Target, U6 snRNA-associated Sm-like protein LSm8: MTQALEPFVNRVVSVITSDGRNIVGTMKGFDQSINVILDECHERVYSTNRGVEQVILGLYIIRGDNVALVGELDEELEARLDLSSIKAEPLNECKT

Starting binder, a 121-residue nanobody: EVQLVESGGGLVQPGRSLTLSCAASGFTGIFAIVTWYRQAPGKQRELVAFIMGSLINYADSVKGRFTISRDNAKNSIYLQMNSLRPEDTALYYCAADEMDPDDPRDQTRYWGQGTQVTVSS

Predicted structure:
Amino acid sequence: MTQALEPFVNRVVSVITSDGRNIVGTMKGFDQSINVILDECHERVYSTNRGVEQVILGLYIIRGDNVALVGELDEELEARLDLSSIKAEPLNECKT
Amino acid sequence: EVQLVESGGGLVQPGRSLTLSCAASGFTGIFAIVTWYRQAPGKQRELVAFIMGSLINYADSVKGRFTISRDNAKNSIYLQMNSLRPEDTALYYCAADEMDPDDPRDQTRYWGQGTQVTVSS
Repeated sequence: MTQALEPFVNRVVSVITSDGRNIVGTMKGFDQSINVILDECHERVYSTNRGVEQVILGLYIIRGDNVALVGELDEELEARLDLSSIKAEPLNECKT
Repeated sequence: EVQLVESGGGLVQPGRSLTLSCAASGFTGIFAIVTWYRQAPGKQRELVAFIMGSLINYADSVKGRFTISRDNAKNSIYLQMNSLRPEDTALYYCAADEMDPDDPRDQTRYWGQGTQVTVSS
């Protein structure tokens, strides 16, 4: 389990939380409970009527029980994106 | 209530060592991040190091010279600063981050008062 995240350390990642947040930042590490520490991070907030808003978080913990997906960000694709023009519905919370 | 109290600052000559400590009380979580920041006059505050459990990270400017550690028996976090340089002169703060167990989006940061480190001839 914990070794699955080693390739992401010091990489820019996108984390999708169980409550539907998308948090992007540099993974500085994780622990045995899969709590993840991101630095220089922001949350991407989606809506149907505005472009993606970036909420600056800085150094941020994401609890292991709230991590749904971790993926490395494609920096070349990200350089071509205009986040201010992207509109989409926010993800729903993952509830039982 | 979480309270953080720093100590160990002082005036030292270049090349010497200091140990800063951050005494913590009132923690309810088992995986709080403790971070050392520093701020020199006229400069922005910068991250120096953090620790959460066995997870440790350092700013590039201090790698190999500074060591962060934790003493669970004393509920204290230490920053061992070796080979001090004049550019390490700053007010050093500890901060702790705890997540709200009922709302994973909420994190509360607590700050100490700071301890002054001055490195000069």

The site on LSm8 includes strand residues Arg21, Lys28 to Asp31, Asn35, Ile37, Asp39, Tyr60 and Ile61, along with loop residues Asp19, Leu59 and Arg63. Numbering runs sequentially along each chain and follows no antibody scheme. All structures and binding effects here are computed estimates that have not been tested by experiment. Each variant is compared with the parent sequence, meaning the best design up to that point.

## Variant 1

Q: M99E changes a CDR3 methionine whose contacts are unknown, since the starting binder cannot be placed reliably on the target. Which bin does it belong in: stronger binder, weaker binder or no change?

A: Stronger binder, by prediction, and M99E joins the parent sequence. Glu99 lies against target Ile61 and Arg63 and forms a salt bridge with the arginine. This charge pairing, which methionine cannot offer, probably helps anchor the loop.

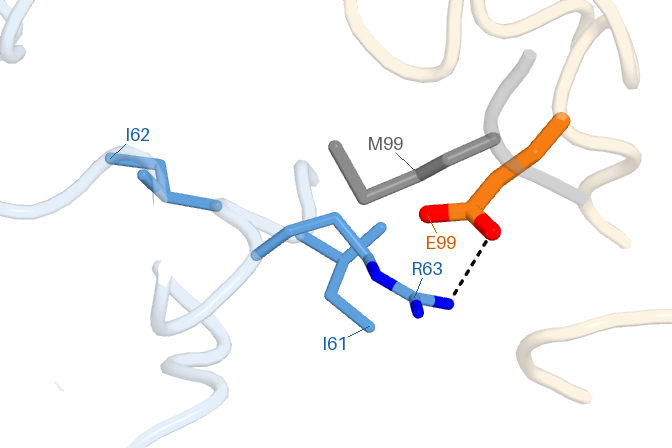
M99E beside target Ile61 and Arg63, with the old side chain gray, the new one orange and target residues blue. These views use one predicted model apiece and draw its polar contacts as dashes; the description keeps to bonds found in a majority of the models.

## Variant 2

Q: In CDR3, Arg109 rests on target Leu59 and hydrogen-bonds to its backbone. Could R109V give the binder a tighter hold?

A: No, the predicted hold is looser, and the variant has no dependable binding position. Valine's side chain cannot make the hydrogen bond, which may matter in this parent sequence.

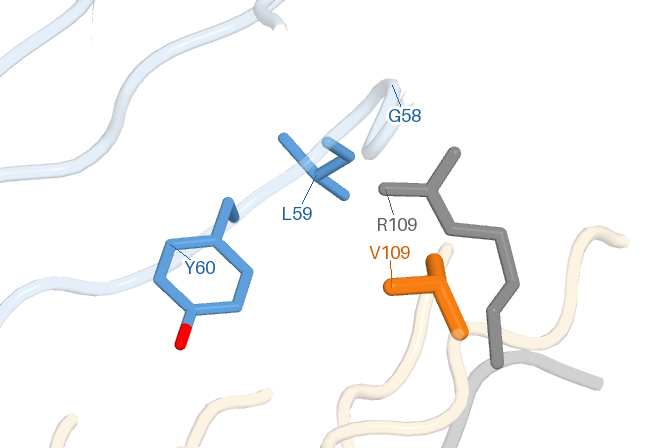
R109V near target Gly58, Leu59 and Tyr60.

## Variant 3

Q: Met52 in CDR2 touches target Asp31, Asn35, Ile37 and Ile61. In CDR3, Thr108 has no consistent partner, while Arg109 holds target Leu59. Which direction does binding move with M52R, T108S and R109V?

A: Sharply downward in the model, with no reliable placement. A charged arginine may suit the target's two isoleucines poorly, but R109V is already unfavorable alone, and the three contributions cannot be separated.

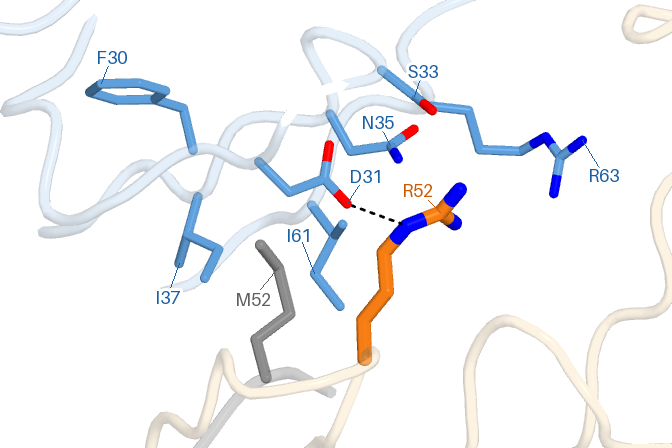
M52R among target Asp31, Asn35, Ile37 and Ile61.

## Variant 4

Q: Binder Glu99 contacts target Ile61 and pairs with the charge of Arg63. Is the E99Y variant a weaker or stronger partner?

A: Weaker, the prediction suggests, and its position on the target becomes uncertain. Tyrosine, like the original methionine, is uncharged, so losing the salt bridge is a likely cause.

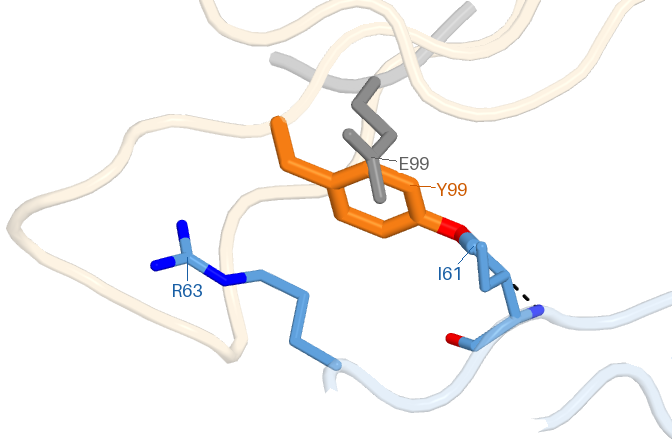
E99Y next to target Ile61 and Arg63.

## Variant 5

Q: Arg105 in CDR3 forms a salt bridge with target Asp19, sits near the like-charged Arg21, and hydrogen-bonds through its own backbone to Tyr60. Does R105P hurt binding?

A: Yes, predicted binding suffers badly, and no trustworthy complex emerges. Proline removes the charge and also restricts the backbone, which may disturb the loop shape needed to meet target Tyr60.

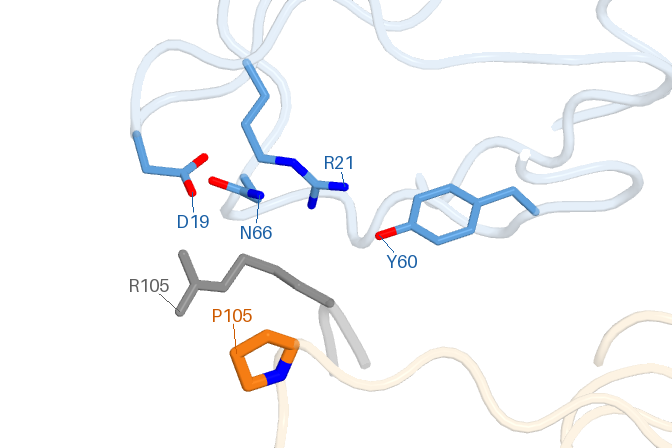
R105P, overlaid on the parent's pose, with target Asp19, Arg21 and Tyr60.

## Variant 6

Q: Ile33 in CDR1 sits against target Ile37 and Ile61, while Asp97 in CDR3 only grazes target Leu59. Is the binder improved by I33V with D97L?

A: It appears so, by a large computed margin, and both mutations enter the parent sequence. Val33 keeps the same partners, Leu97 meets target Leu59, Tyr60 and Ile61, and binder Tyr37 gains contact with target Asp39. Replacing a charge with a nonpolar side chain at this hydrophobic patch plausibly explains the gain, though neither mutation is tested alone.

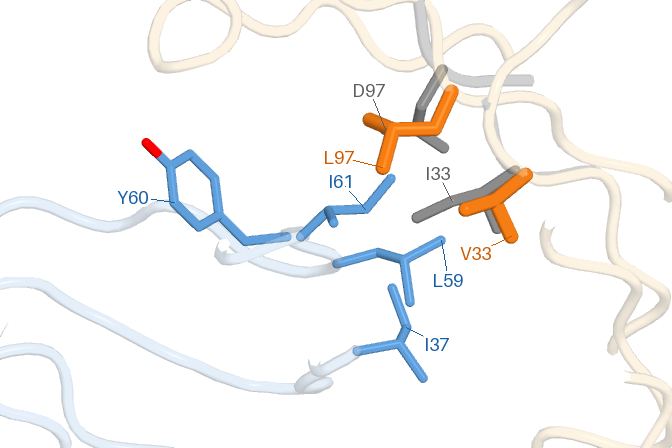
I33V and D97L with target Ile37, Leu59, Tyr60 and Ile61.

## Variant 7

Q: In CDR3, Pro104 brushes target Arg63, Arg105 bonds to target Asp19 and Tyr60, and Arg109 leans on target Leu59. Sort the combination of P104G, R105S and R109G: stronger binder, weaker binder or no change?

A: Essentially no predicted change, so the parent sequence stays. Neither glycine makes a lasting contact, and Ser105 loses the salt bridge but keeps the backbone bond to target Tyr60. A new salt bridge from framework Arg45 to target Asp39 may offset the losses, or the replaced side chains may contribute little here.

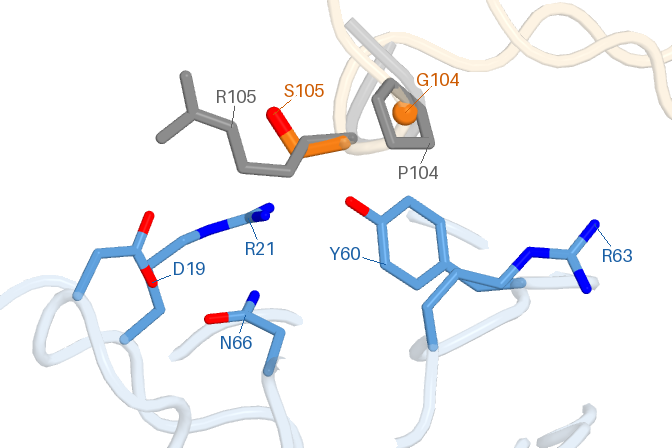
R105S and P104G near target Asp19, Tyr60 and Arg63.

## Variant 8

Q: Leu55 in CDR2 covers target Gly29 and Phe30, and binder Arg105 engages target Asp19 and Tyr60. Could L55D with R105N tighten the hold?

A: No, the modeled hold loosens. Asn105 keeps the backbone bond and hydrogen-bonds to target Asp19 and Arg21, but Asp55 lands against target Asp31, where the negative charges probably repel. Binder Arg45 gains a salt bridge to target Asp39, while binder Asn57 and Gln107 lose contacts with target Lys28 and Ile61, respectively. Neither mutation can be blamed alone.

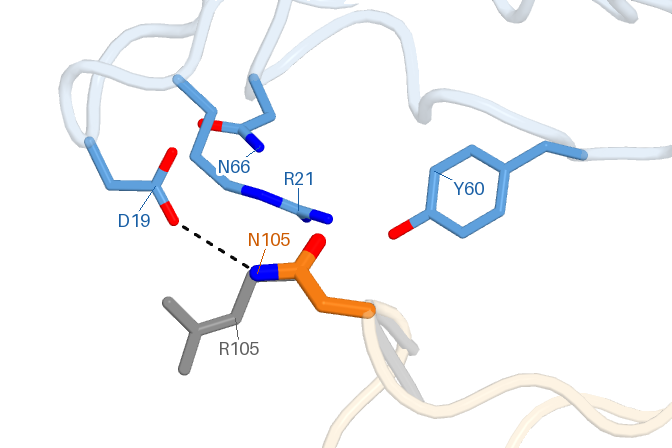
R105N with target Asp19, Arg21 and Tyr60.

## Variant 9

Q: Binder Met52 nestles against target Asn35, Ile37 and Ile61. Which way does binding move with M52S?

A: Steeply downward, as computed. Ser52 scarcely reaches the two isoleucines, and framework Tyr37 and Leu47 lose their respective contacts with target Asp39 and Lys28. A small polar side chain seems unable to fill this largely nonpolar spot.

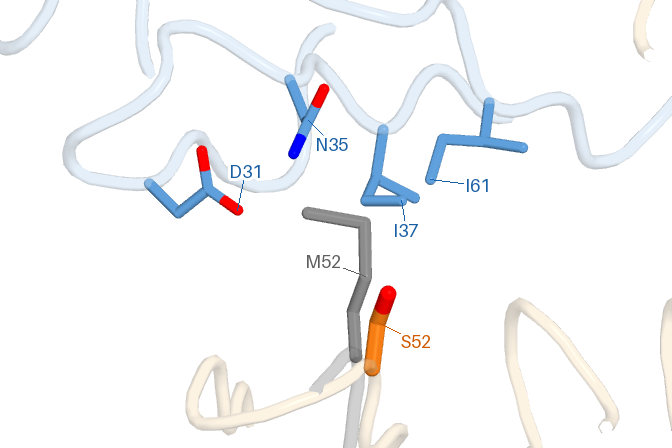
M52S facing target Asn35, Ile37 and Ile61.

## Variant 10

Q: Gln107 in CDR3 lies along target Tyr60 and Ile61 and hydrogen-bonds to the Ile61 backbone. Binder Met52 touches target Asn35, Ile37 and Ile61, and binder Arg109 touches target Leu59. Do M52V, Q107G and R109M make a weaker or stronger partner?

A: A much weaker one is predicted, with no settled position on the target. Shortening residue 52 and removing the glutamine side chain could both strip contacts around target Ile61, although the individual effects are unknown.

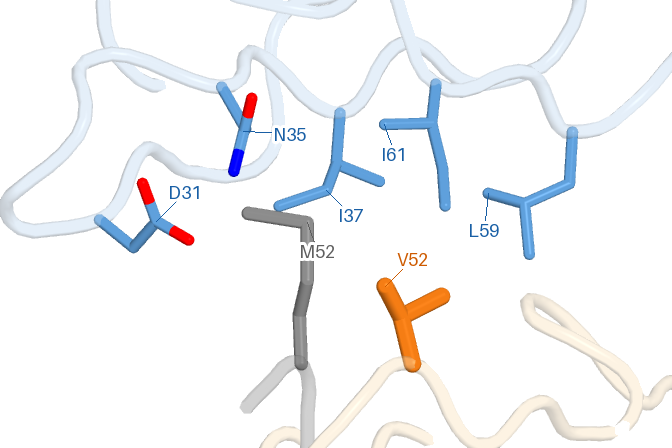
M52V near target Asn35, Ile37 and Ile61.

## Variant 11

Q: Binder Arg105, Gln107 and Arg109 together contact target Asp19 and the stretch from Leu59 to Ile61. Does combining R105A, Q107R and R109S hurt binding?

A: Yes, expected binding falls greatly, and the complex cannot be modeled with confidence. Since Variant 7 tolerates small residues at 105 and 109, suspicion falls on Q107R, though this is only an inference.

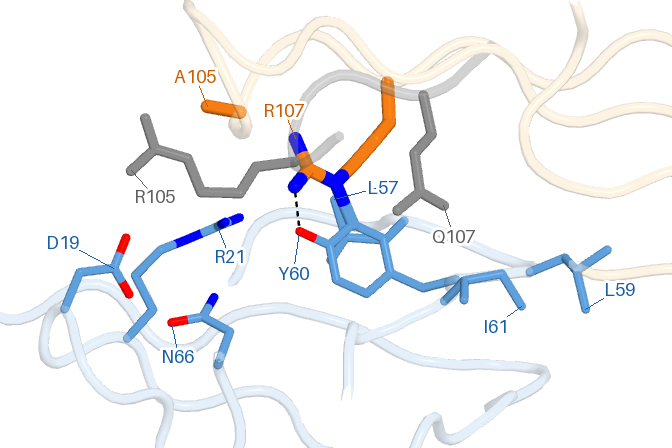
Q107R and R105A with target Asp19, Arg21, Tyr60 and Ile61.

## Variant 12

Q: Binder Gln107 touches target Tyr60 and Ile61 and bonds to the latter's backbone. Is the binder improved by Q107L?

A: It appears not; predicted binding worsens. Leu107 touches both residues but loses the hydrogen bond. Other contacts shift toward target Leu59 and Ile61 and away from Asp39 and Lys28. The glutamine amide probably helps align the binder in a way that nonpolar contact cannot.

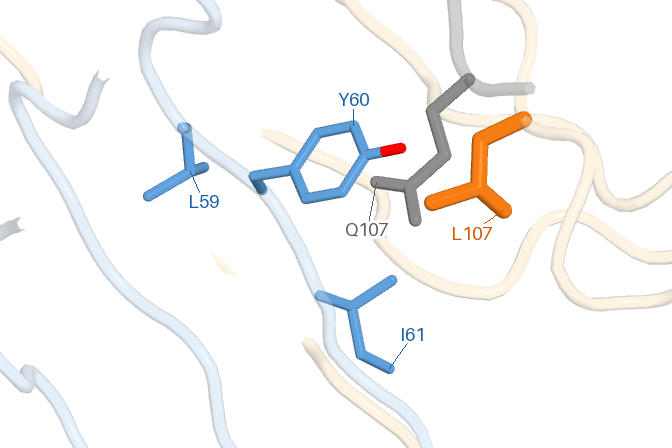
Q107L alongside target Leu59, Tyr60 and Ile61.

## Variant 13

Q: Binder Glu99 forms a salt bridge with target Arg63. Where does E99A fall: stronger binder, weaker binder or no change?

A: Weaker binder, according to the model. Ala99 has no stable target contact, and binder Arg105 now lies against the similarly charged target Arg21. The result again suggests that the salt bridge at position 99 matters.

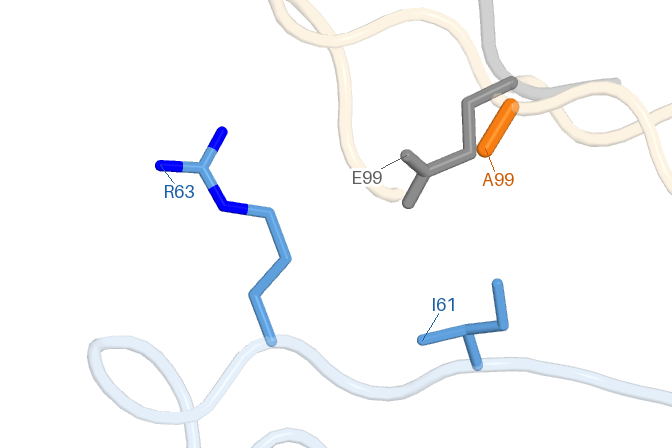
E99A opposite target Ile61 and Arg63.

## Variant 14

Q: Binder Leu97 spans target Leu59, Tyr60 and Ile61, while binder Glu99 and Arg105 pair with target Arg63 and Asp19, respectively. Could L97V, E99Y and R105V give a tighter hold?

A: No, a looser hold is expected. Val97 no longer reaches target Tyr60, Tyr99 rests on target Ile61 and Arg63, and Val105 touches target Arg21 while keeping the backbone bond to Tyr60. The new contacts apparently fail to make up for the lost salt bridges and leucine's reach.

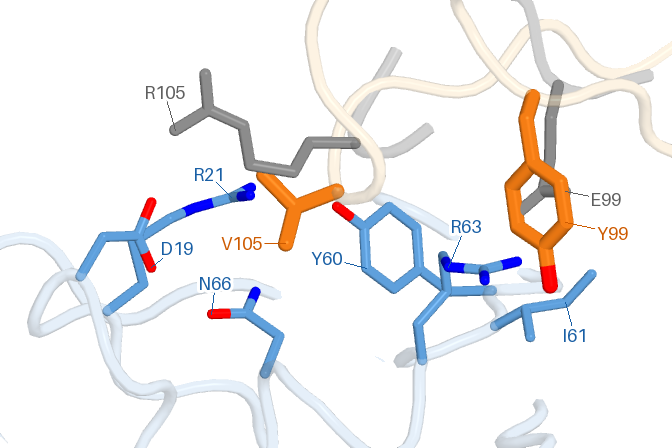
R105V and E99Y with target Asp19, Arg21, Ile61 and Arg63.

## Variant 15

Q: Binder Glu99 pairs with target Arg63, and binder Arg105 bonds to target Asp19 and Tyr60. Which direction does binding take with E99R and R105S?

A: Far downward in the prediction, leaving no reliable binding position. R105S is tolerated within Variant 7, so the likelier cause is Arg99 bringing a positive charge toward target Arg63.

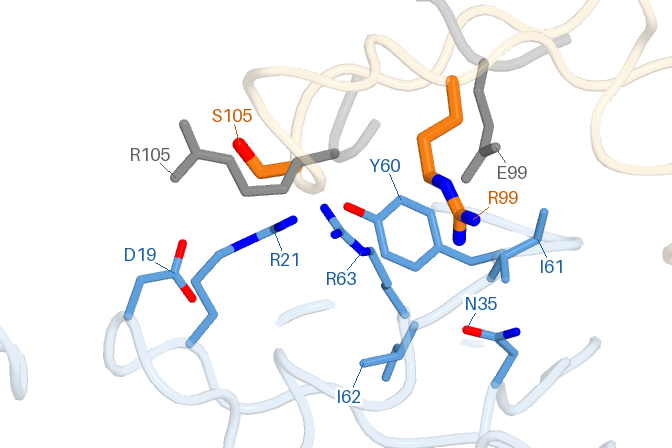
R105S and E99R near target Asp19, Tyr60 and Arg63.

## Variant 16

Q: Binder Val33 and Met52 both touch target Ile37 and Ile61, with the methionine also reaching Asn35, and binder Arg109 rests on target Leu59. Is the variant with V33L, M52L and R109V a weaker or stronger partner?

A: Stronger, the model indicates, and all three mutations are kept. Leu33 adds target Leu59 to its contacts, Leu52 retains only target Ile37, and Val109 stays on target Leu59. Binder Leu55 trades target Gly29 for Asp31, and binder Asn57 loses its bond to the target Lys28 backbone. Better hydrophobic fit may explain the gain, but no mutation is isolated. R109V is unfavorable alone in Variant 2, so its cost is either outweighed here or dependent on its neighbors.

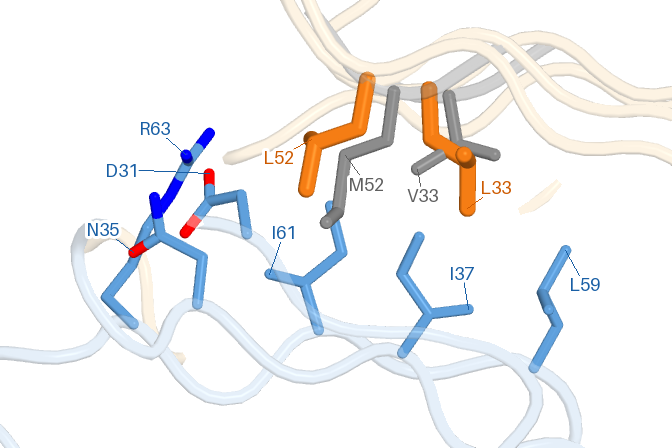
M52L and V33L with target Ile37, Leu59 and Ile61.

## What LSm8 asks of a binder

Variant 16 is the best design overall and is predicted to bind far better than the start, from which it differs by I33L, M52L, D97L, M99E and R109V.

Final sequence: EVQLVESGGGLVQPGRSLTLSCAASGFTGIFALVTWYRQAPGKQRELVAFILGSLINYADSVKGRFTISRDNAKNSIYLQMNSLRPEDTALYYCAALEEDPDDPRDQTVYWGQGTQVTVSS

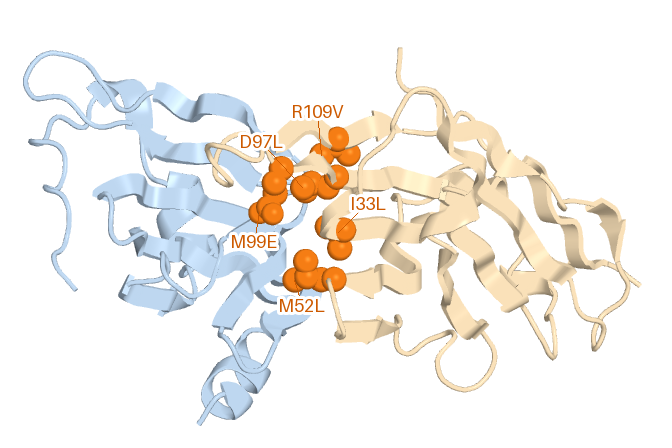
The whole final complex, with the target pale blue, the binder pale orange and side chains that differ from the start as orange spheres.

The predictions favor a nonpolar cover over target Ile37, Leu59, Tyr60 and Ile61, supplied by binder Leu33, Phe50, Leu52, Leu97 and Val109. Binder Leu55 extends it to target Phe30, and framework Leu47 rests on target Lys28.

Around that core, they favor specific polar partners: glutamate at binder position 99 for target Arg63, and glutamine at 107 for the target Ile61 backbone. Framework Tyr37 and Arg45 engage target Asp39. Binder Arg105 pairs with target Asp19, though its backbone bond to Tyr60 may matter more than its charge.

They disfavor serine at binder position 52, proline at 105, leucine at 107 and loss of the negative charge at 99. With less certainty, because the evidence comes from combined mutations, they also argue against aspartate at 55 or 97 and arginine at 52 or 107.